# A nanobody interface with a peptidase inhibitor family I36 protein

Target, peptidase inhibitor family I36: MRKMFSAAAAFATAATAVVAMSGAAQAAPADDSWDGCPYGAVCIYGQGVVPANNPHPTDVYYSYGAHNLSNQVGNHWVLNNQYGGASMSLCKGYNGTDCGTPIAQGYGVNADLTPINSITLNRP

Starting nanobody (VHH): QVQLQESGGGLVQPGGSLRLSCAASGLTFSINAMGWFRQAPGKEREFVAMINSAGDSTDYADSVKGRFTISRDNGKNTVYLQMDSLKPEDTAVYYCAATTRFYKRVIKEAEYDSWGQGTQVTVSS

Folding the sequences together gives this model.
């Protein structure tokens, strides 16, 4: 189960809101980060950004299901730092439709997000 | 392409400590993780530890967890393996390795693209 999911549902998209809320929670549960992508999250990085060299994702998603994207042009790294067998997909349609092959946890892709209008975080 | 140079190996008594270093040079901007493997006489080379370039993801073989710590210099392509509470079964040639693969956990030998020449660690009384 995604630990920060409950708290993430409270901070959904703001990326850093949960960190600010609980001084005790800001770092400890996310110690298993990957290039700045918090544990349990799927992260998108800026156009042309290599996560290993600039570990600051621009979008961070925790909850299972579809997340619509906007203003994602050109190539972006997308990291799947979920756990428990969870995967994610890049989808050409909104609301998680017309999706490509799922990307397993612990894997990243450098993909042209121009035709991508949503992503899905997939239950195991 | 990428050159790796290990140092810090030697002879140590059981229970002692050593710190290995590995410096990467050449086309290092493509390195996504570095790791340590070891090969004891008559055995296959096995994974020991890895750390990603950002320094926020590590992994260890079960046999060394709690005794070995991998770390790296900020902004440099040098990694360290601090080996504490050394046992005779830790005796091996230790190899530094680097990978361009973009996985969170790069623990298989075949996933590493560049290798050092190795440094001998001997733990004996």
């Amino acid at each position: 189960m995604r630990k920060m999911f409950s708290a993430a549902a409270a901070f959904a998209t703001a990326a850093t809101a949960v960190v600010a809320m609980s001084g005790a929670a800001q770092a400890a549960p996310a110690d298993d980060s990957w290039d700045g992508c918090p544990y349990g999250a799927v992260c998108i990085y800026g156009q042309g950004v290599v996560p290993a060299n600039n570990p600051h994702p621009t979008d961070v998603y925790y909850s299972y299901g579809a997340h619509n994207l906007s203003n994602q042009v050109g190539n972006h790294w997308v990291l799947n730092n979920q756990y428990g067998g969870a995967s994610m997909s890049l989808c050409k349609g909104y609301n998680g439709t017309d999706c490509g092959t799922p990307i397993a946890q612990g894997y990243g892709v450098n993909a042209d997000l121009t035709p991508i209008n949503s992503i899905t975080l997939n239950r195991p | 392409q990428v050159q790796l140079q290990e140092s810090g190996g030697g002879l140590v008594q059981p229970g002692g400590s050593l710190r290995l270093s590995c410096a990467a040079s050449g086309l290092t901007f493509s390195i996504n993780a570095m790791g340590w493997f070891r090969q004891a006489p008559g055995k296959e080379r096995e994974f020991v530890a890895m750390i990603n370039s950002a320094g926020d993801s590590t992994d260890y073989a079960d046999s060394v967890k709690g005794r070995f710590t991998i770390s790296r210099d900020n902004g440099k392509n040098t990694v360290y393996l601090q080996m504490d509470s050394l046992k005779p079964e830790d005796t091996a040639v230790y190899y530094c390795a680097a990978t361009t693969r973009f996985y969170k956990r790069v623990i298989k030998e075949a996933e590493y693209d560049s290798w050092g020449q190795g440094t001998q660690v001997t733990v004996s009384s």

The site comprised the target's acidic D32–G36 loop, a hydrophobic patch formed by W34, P51, W77 and L79, and a strand carrying G106 and Y107. In the nanobody's CDR2, N52, A54 and D56 gathered around target D35. In CDR3, F102 covered the patch, Y103 lay against target Y107, and K104 and R105 formed salt bridges with target D32. Numbering is sequential along each chain and follows no antibody scheme.

All structures and outcomes were computed, so each verdict reflects the score of a modelled interface and not an experiment.

## The hydrophobic patch and the D35 loop

The first design combined S53E, F102I and Y103P and was computed to be strongly unfavorable. It could not be placed reliably on the target. Originally, binder S53 had grazed target A52, while the two aromatic rings covered the patch and target Y107. Losing both rings, with proline also constraining the backbone, may have disrupted CDR3. The starting sequence remained the current lead.

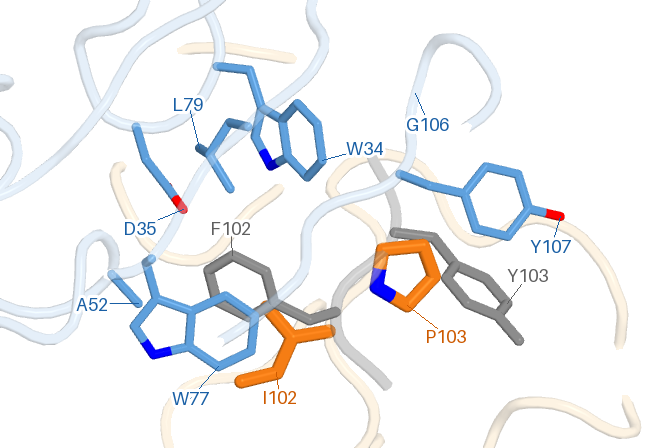
F102I and Y103P laid onto the earlier pose near target W34, W77, L79 and Y107, with old side chains gray, new ones orange and target residues blue. Only one of the repeated predictions is pictured each time, with dashes for its possible hydrogen bonds; only those that persist from model to model count as bonds in the text.

A54F with Y103Q gave a better predicted binder. Binder F54 touched target D35 and P55, as alanine had, and Q103 took over the tyrosine's contact with target Y107. A larger side chain at 54 might bury more surface, but the unchanged partners did not reveal which substitution helped. Both were carried forward in the current lead.

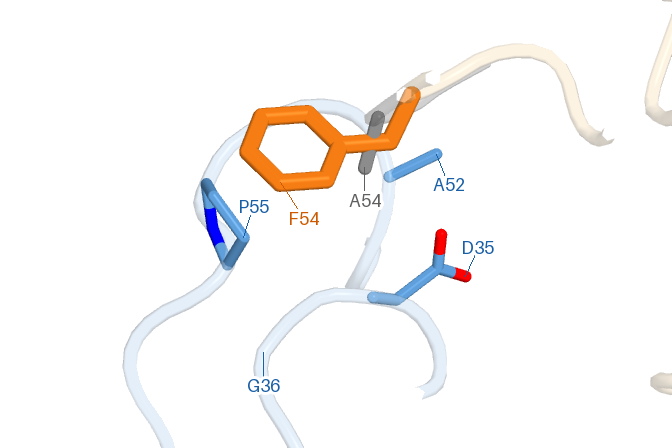
A54F beside target D35, G36, A52 and P55.

S57K and Q103L together were expected to reduce affinity sharply. Binder S57 had hydrogen-bonded to the backbone of target S33, whereas lysine only brushed target D32 and S33, without forming a salt bridge. Binder L103 still rested on target Y107. The lost hydrogen bond was one possible cost, although the leucine could also have contributed.

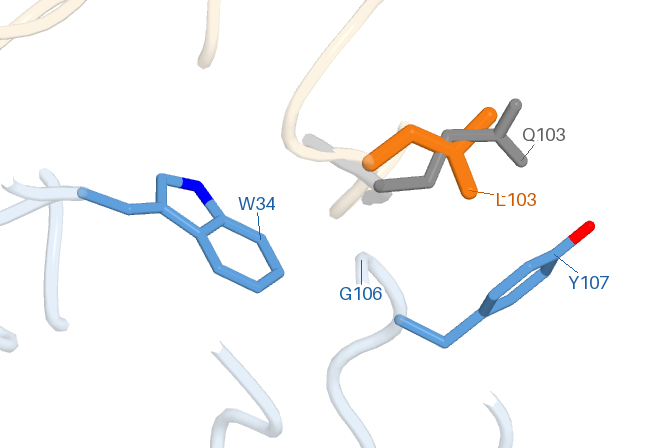
Q103L near target W34, G106 and Y107.

A design carrying S53Q, D56N and F102L was far inferior by the score, and its binding mode was unresolved. In the current lead, binder D56 hydrogen-bonded to target S33 and to the backbone of D35 and G36. Neutral asparagine may suit that loop less well than a carboxylate, and leucine may fit the patch differently from phenylalanine. Neither effect could be separated from the change at 53.

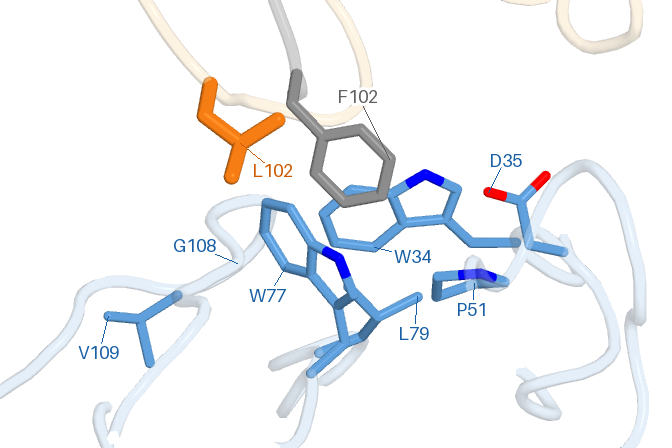
F102L among target W34, P51, W77 and L79.

## Contacts around target D32 and D35

The pair K104H and R105Y produced a much poorer predicted binder, with no dependable pose. Both original residues had formed salt bridges with target D32. Binder K104 had also lain along target W34 and hydrogen-bonded to target N81 and the backbones of D32 and G106. Histidine is shorter and mostly neutral, and tyrosine is uncharged, so the pair probably could not sustain this network.

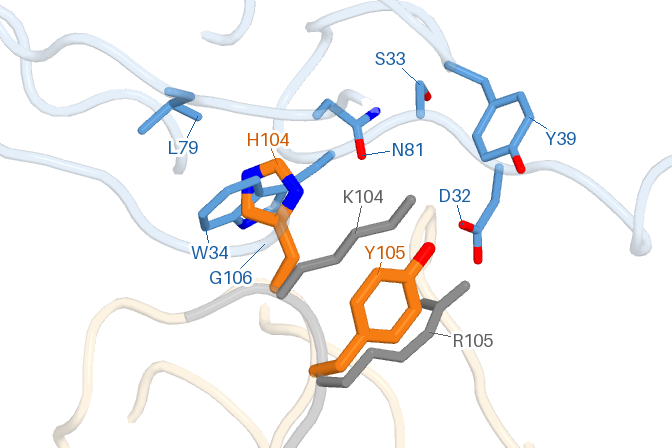
K104H and R105Y laid onto the earlier pose near target D32, W34, N81 and G106.

Combining F54A with Q103M was computed to be unfavorable. Binder A54 kept its contact with target D35 but no longer reached P55, while M103 stayed against target Y107. The hydrogen bond from binder S57 to the target S33 backbone also disappeared. CDR2 appeared to sit less snugly, though either substitution could have caused that.

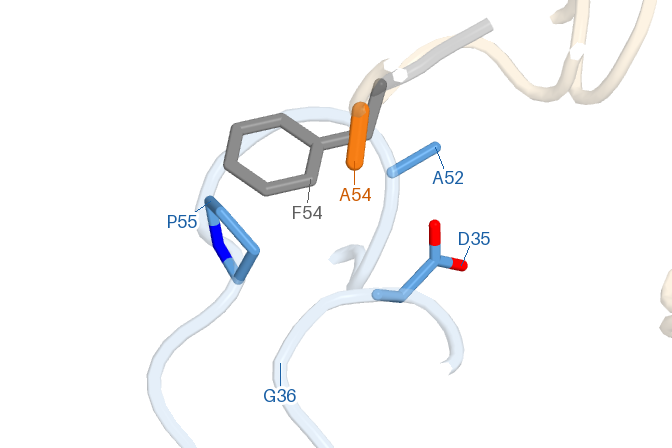
F54A beside target D35, G36, A52 and P55.

F54D, S57V and F102A were together expected to reduce affinity greatly. Binder D54 put a negative charge beside target D35, and V57 lost the hydrogen bond to target S33. The pose shifted, and binder A102 retained only W77 of the target patch while gaining a backbone hydrogen bond to target G108. Charge repulsion and lost hydrophobic packing plausibly outweighed that new bond.

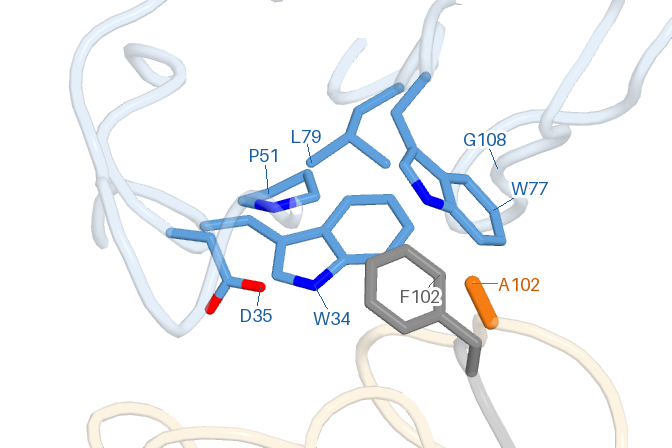
F102A with target W34, P51, W77, L79 and G108.

## The acidic loop and the neighboring strand

The design with D56F and S57G was far inferior by the score. No reliable pose emerged, so only the old contacts offered clues. Phenylalanine could not reproduce the side-chain hydrogen bonds of binder D56 to the target loop, and glycine removed the neighboring hydroxyl while adding flexibility. CDR2 probably lost much of its polar attachment.

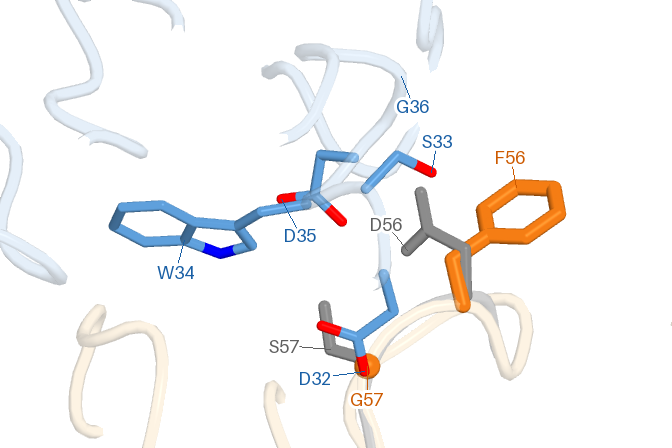
D56F and S57G laid onto the earlier pose along target D32, S33, W34, D35 and G36.

D56S paired with R105D was computed to be highly unfavorable, and the nanobody's placement was uncertain. Serine was probably too short to span the target D35 and G36 backbone as aspartate had. At binder position 105, an acid replaced a salt-bridge partner of target D32, potentially turning attraction into repulsion.

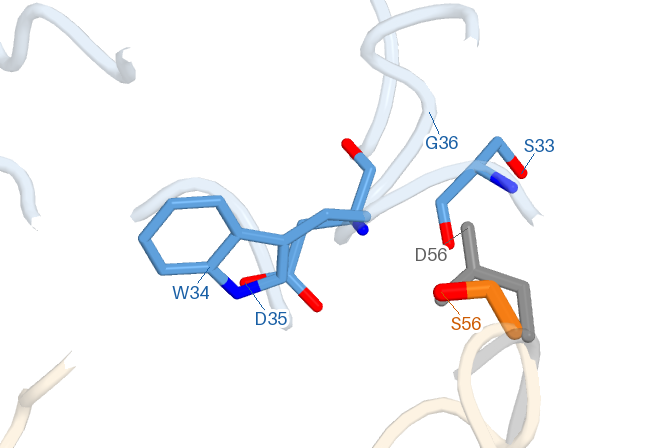
D56S laid onto the earlier pose beside target S33, W34, D35 and G36.

Pairing D56S with F54I gave a much poorer predicted binder, again without a trustworthy pose. This time binder R105 was intact, while a branched side chain replaced the ring that had touched target D35 and P55. The repeated losses suggested that binder D56 mattered despite the nearby like charge of target D35, although it had not been changed alone.

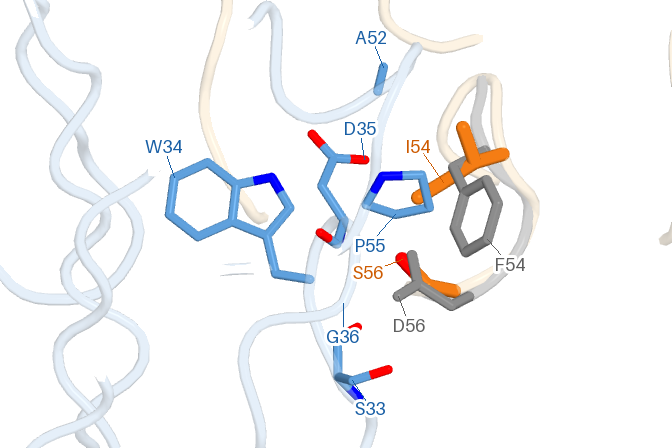
D56S and F54I laid onto the earlier pose near target S33, D35, G36 and P55.

Q103L with K104Q was expected to reduce affinity substantially. The complex could not be modelled with confidence. Glutamine at binder position 104 could still offer hydrogen bonds, but not a salt bridge to target D32, which pointed to a need for positive charge. However, Q103L had already appeared in another strongly unfavorable design and may have shared responsibility.

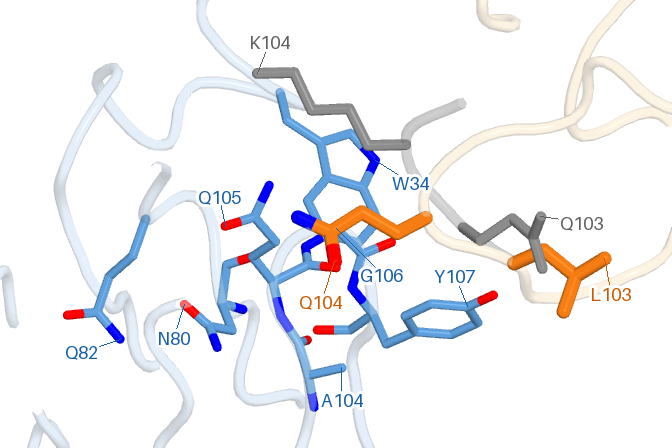
K104Q and Q103L laid onto the earlier pose near target W34, G106 and Y107.

## The P51–N53 helix and the adjoining patch

S53K with F102M was expected to enhance affinity. Where serine had only grazed target A52, binder K53 packed against it and hydrogen-bonded to target N53. Binder M102 kept the phenylalanine's contacts with target W34, P51, W77 and L79, as suits a flexible hydrophobic chain. In CDR1, F29 gained packing and a backbone hydrogen bond with target N53. The added helix contacts were a plausible source of the gain, and both substitutions entered the current lead.

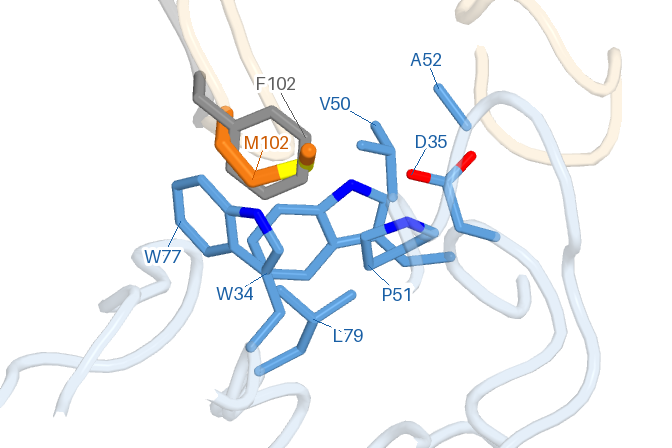
F102M among target W34, P51, W77 and L79.

M102F combined with Q103R was computed to be strongly unfavorable. Binder R103 added a hydrogen bond to target Y107, but the pose shifted, F102 did not reach target P51, and F29 lost its hold on target N53. Phenylalanine had fitted the patch earlier, so the loss may have reflected this combination drawing the nanobody away from the helix.

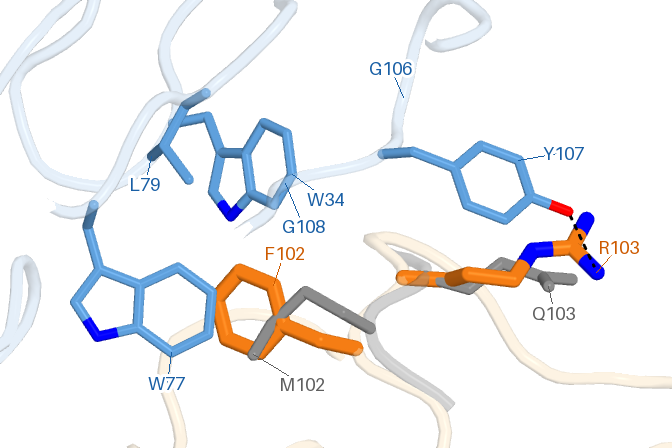
M102F and Q103R near target W34, W77, L79 and Y107, with the old binder laid onto the new pose.

A design with F29I, F54A and T100E was superior by the score. Binder I29 preserved the packing and backbone hydrogen bond with target N53, and A54 touched target P55 but no longer D35. Neither threonine nor glutamate at binder position 100 made a persistent target contact. The contacts did not explain the gain. All three substitutions were carried into the current lead.

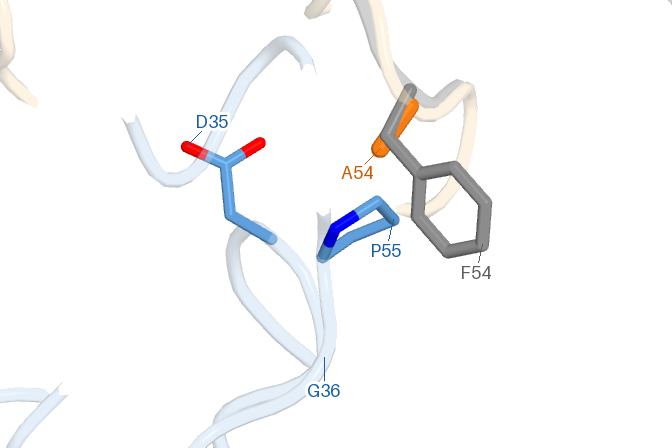
F54A beside target D35, G36 and P55.

## The edges at target N53 and D32

I29F, S57R and Q103R yielded a poorer predicted binder. Binder F29 kept target N53 and added V50, A54 regained target D35, and R103 remained against target Y107. Binder R57 formed a salt bridge with target D32, but R105 lost its own. The two arginines may have competed for one carboxylate, and the additional packing brought no net benefit.

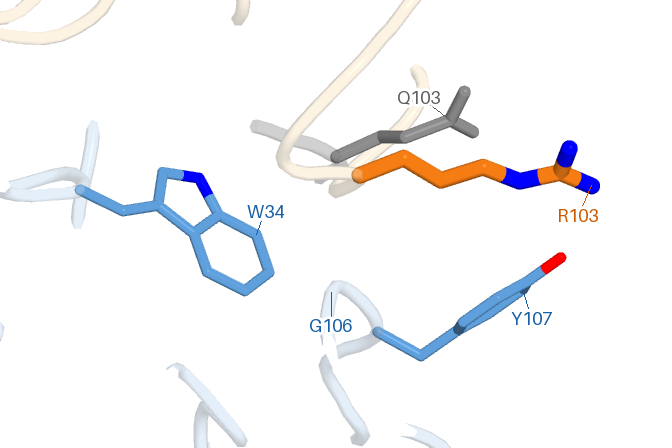
Q103R near target W34, G106 and Y107.

The combination of I29E, D56E and T58H was far inferior by the score. Binder E29 kept the backbone hydrogen bond to target N53 but lost the packing. Binder H58 gave up threonine's backbone hydrogen bond to target D32 and only skimmed D31. Binder E56 retained the bonds to the loop backbone but now pressed against target D35, possibly increasing repulsion. New contacts from binder M102 to target W34 and G108 did not compensate.

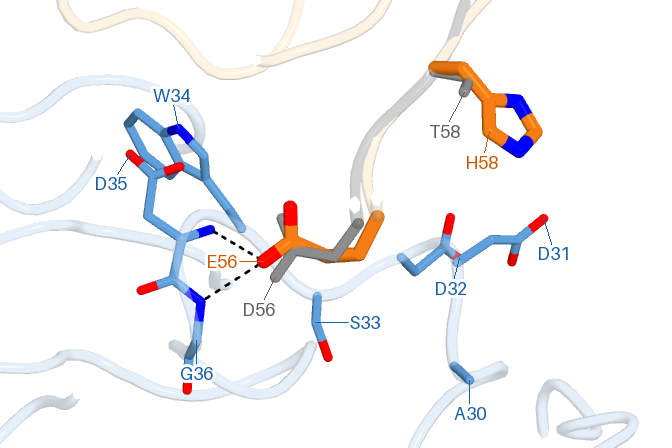
D56E and T58H along target D31, D32, S33, W34, D35 and G36.

## The interface as a whole

The best design carried F29I, S53K, T100E, F102M and Y103Q, with position 54 back at its original alanine. It was a far better predicted binder than the start, and its interface was modelled with confidence.

Final sequence: QVQLQESGGGLVQPGGSLRLSCAASGLTISINAMGWFRQAPGKEREFVAMINKAGDSTDYADSVKGRFTISRDNGKNTVYLQMDSLKPEDTAVYYCAATERMQKRVIKEAEYDSWGQGTQVTVSS

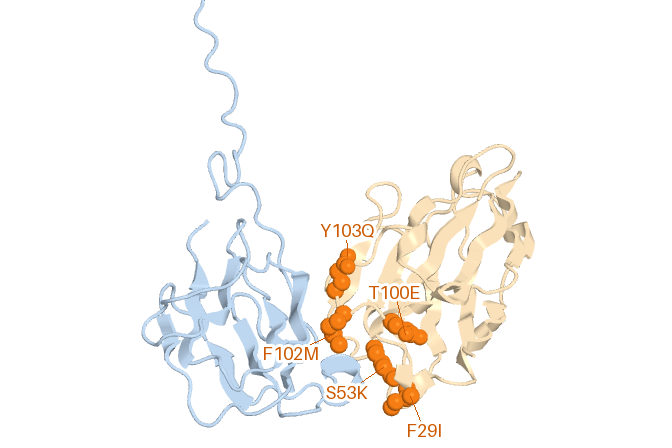
The final complex, with the target pale blue, the binder pale orange and side chains that differ from the start as orange spheres.

At the target's acidic loop, the predictions favored binder K104 and R105 as positive partners for target D32, and a short carboxylate at binder position 56 for the backbone of target D35 and G36. Binder N52 and T58 added hydrogen bonds to the same loop. The hydrophobic patch was best served by a sizeable nonpolar residue at 102, with methionine covering target P51, W77 and L79 in the final design. At the helix, the favored arrangement had binder K53 reaching target A52 and N53, with a hydrophobic residue at 29 alongside. Glutamine at 103 sufficed against target Y107, and position 54 did not require a ring.

The predictions disfavored designs that replaced binder D56, removed the positive charge at 104 or 105, shrank 102 to alanine, or put another acid beside target D35. Adding a basic residue at 57 also accompanied poorer outcomes, despite the acidic surroundings. Because every design changed several residues, these preferences remain inferences from combinations. Overall, the predictions favored holding the loop, patch and helix together over gaining one new bond at the expense of existing ones.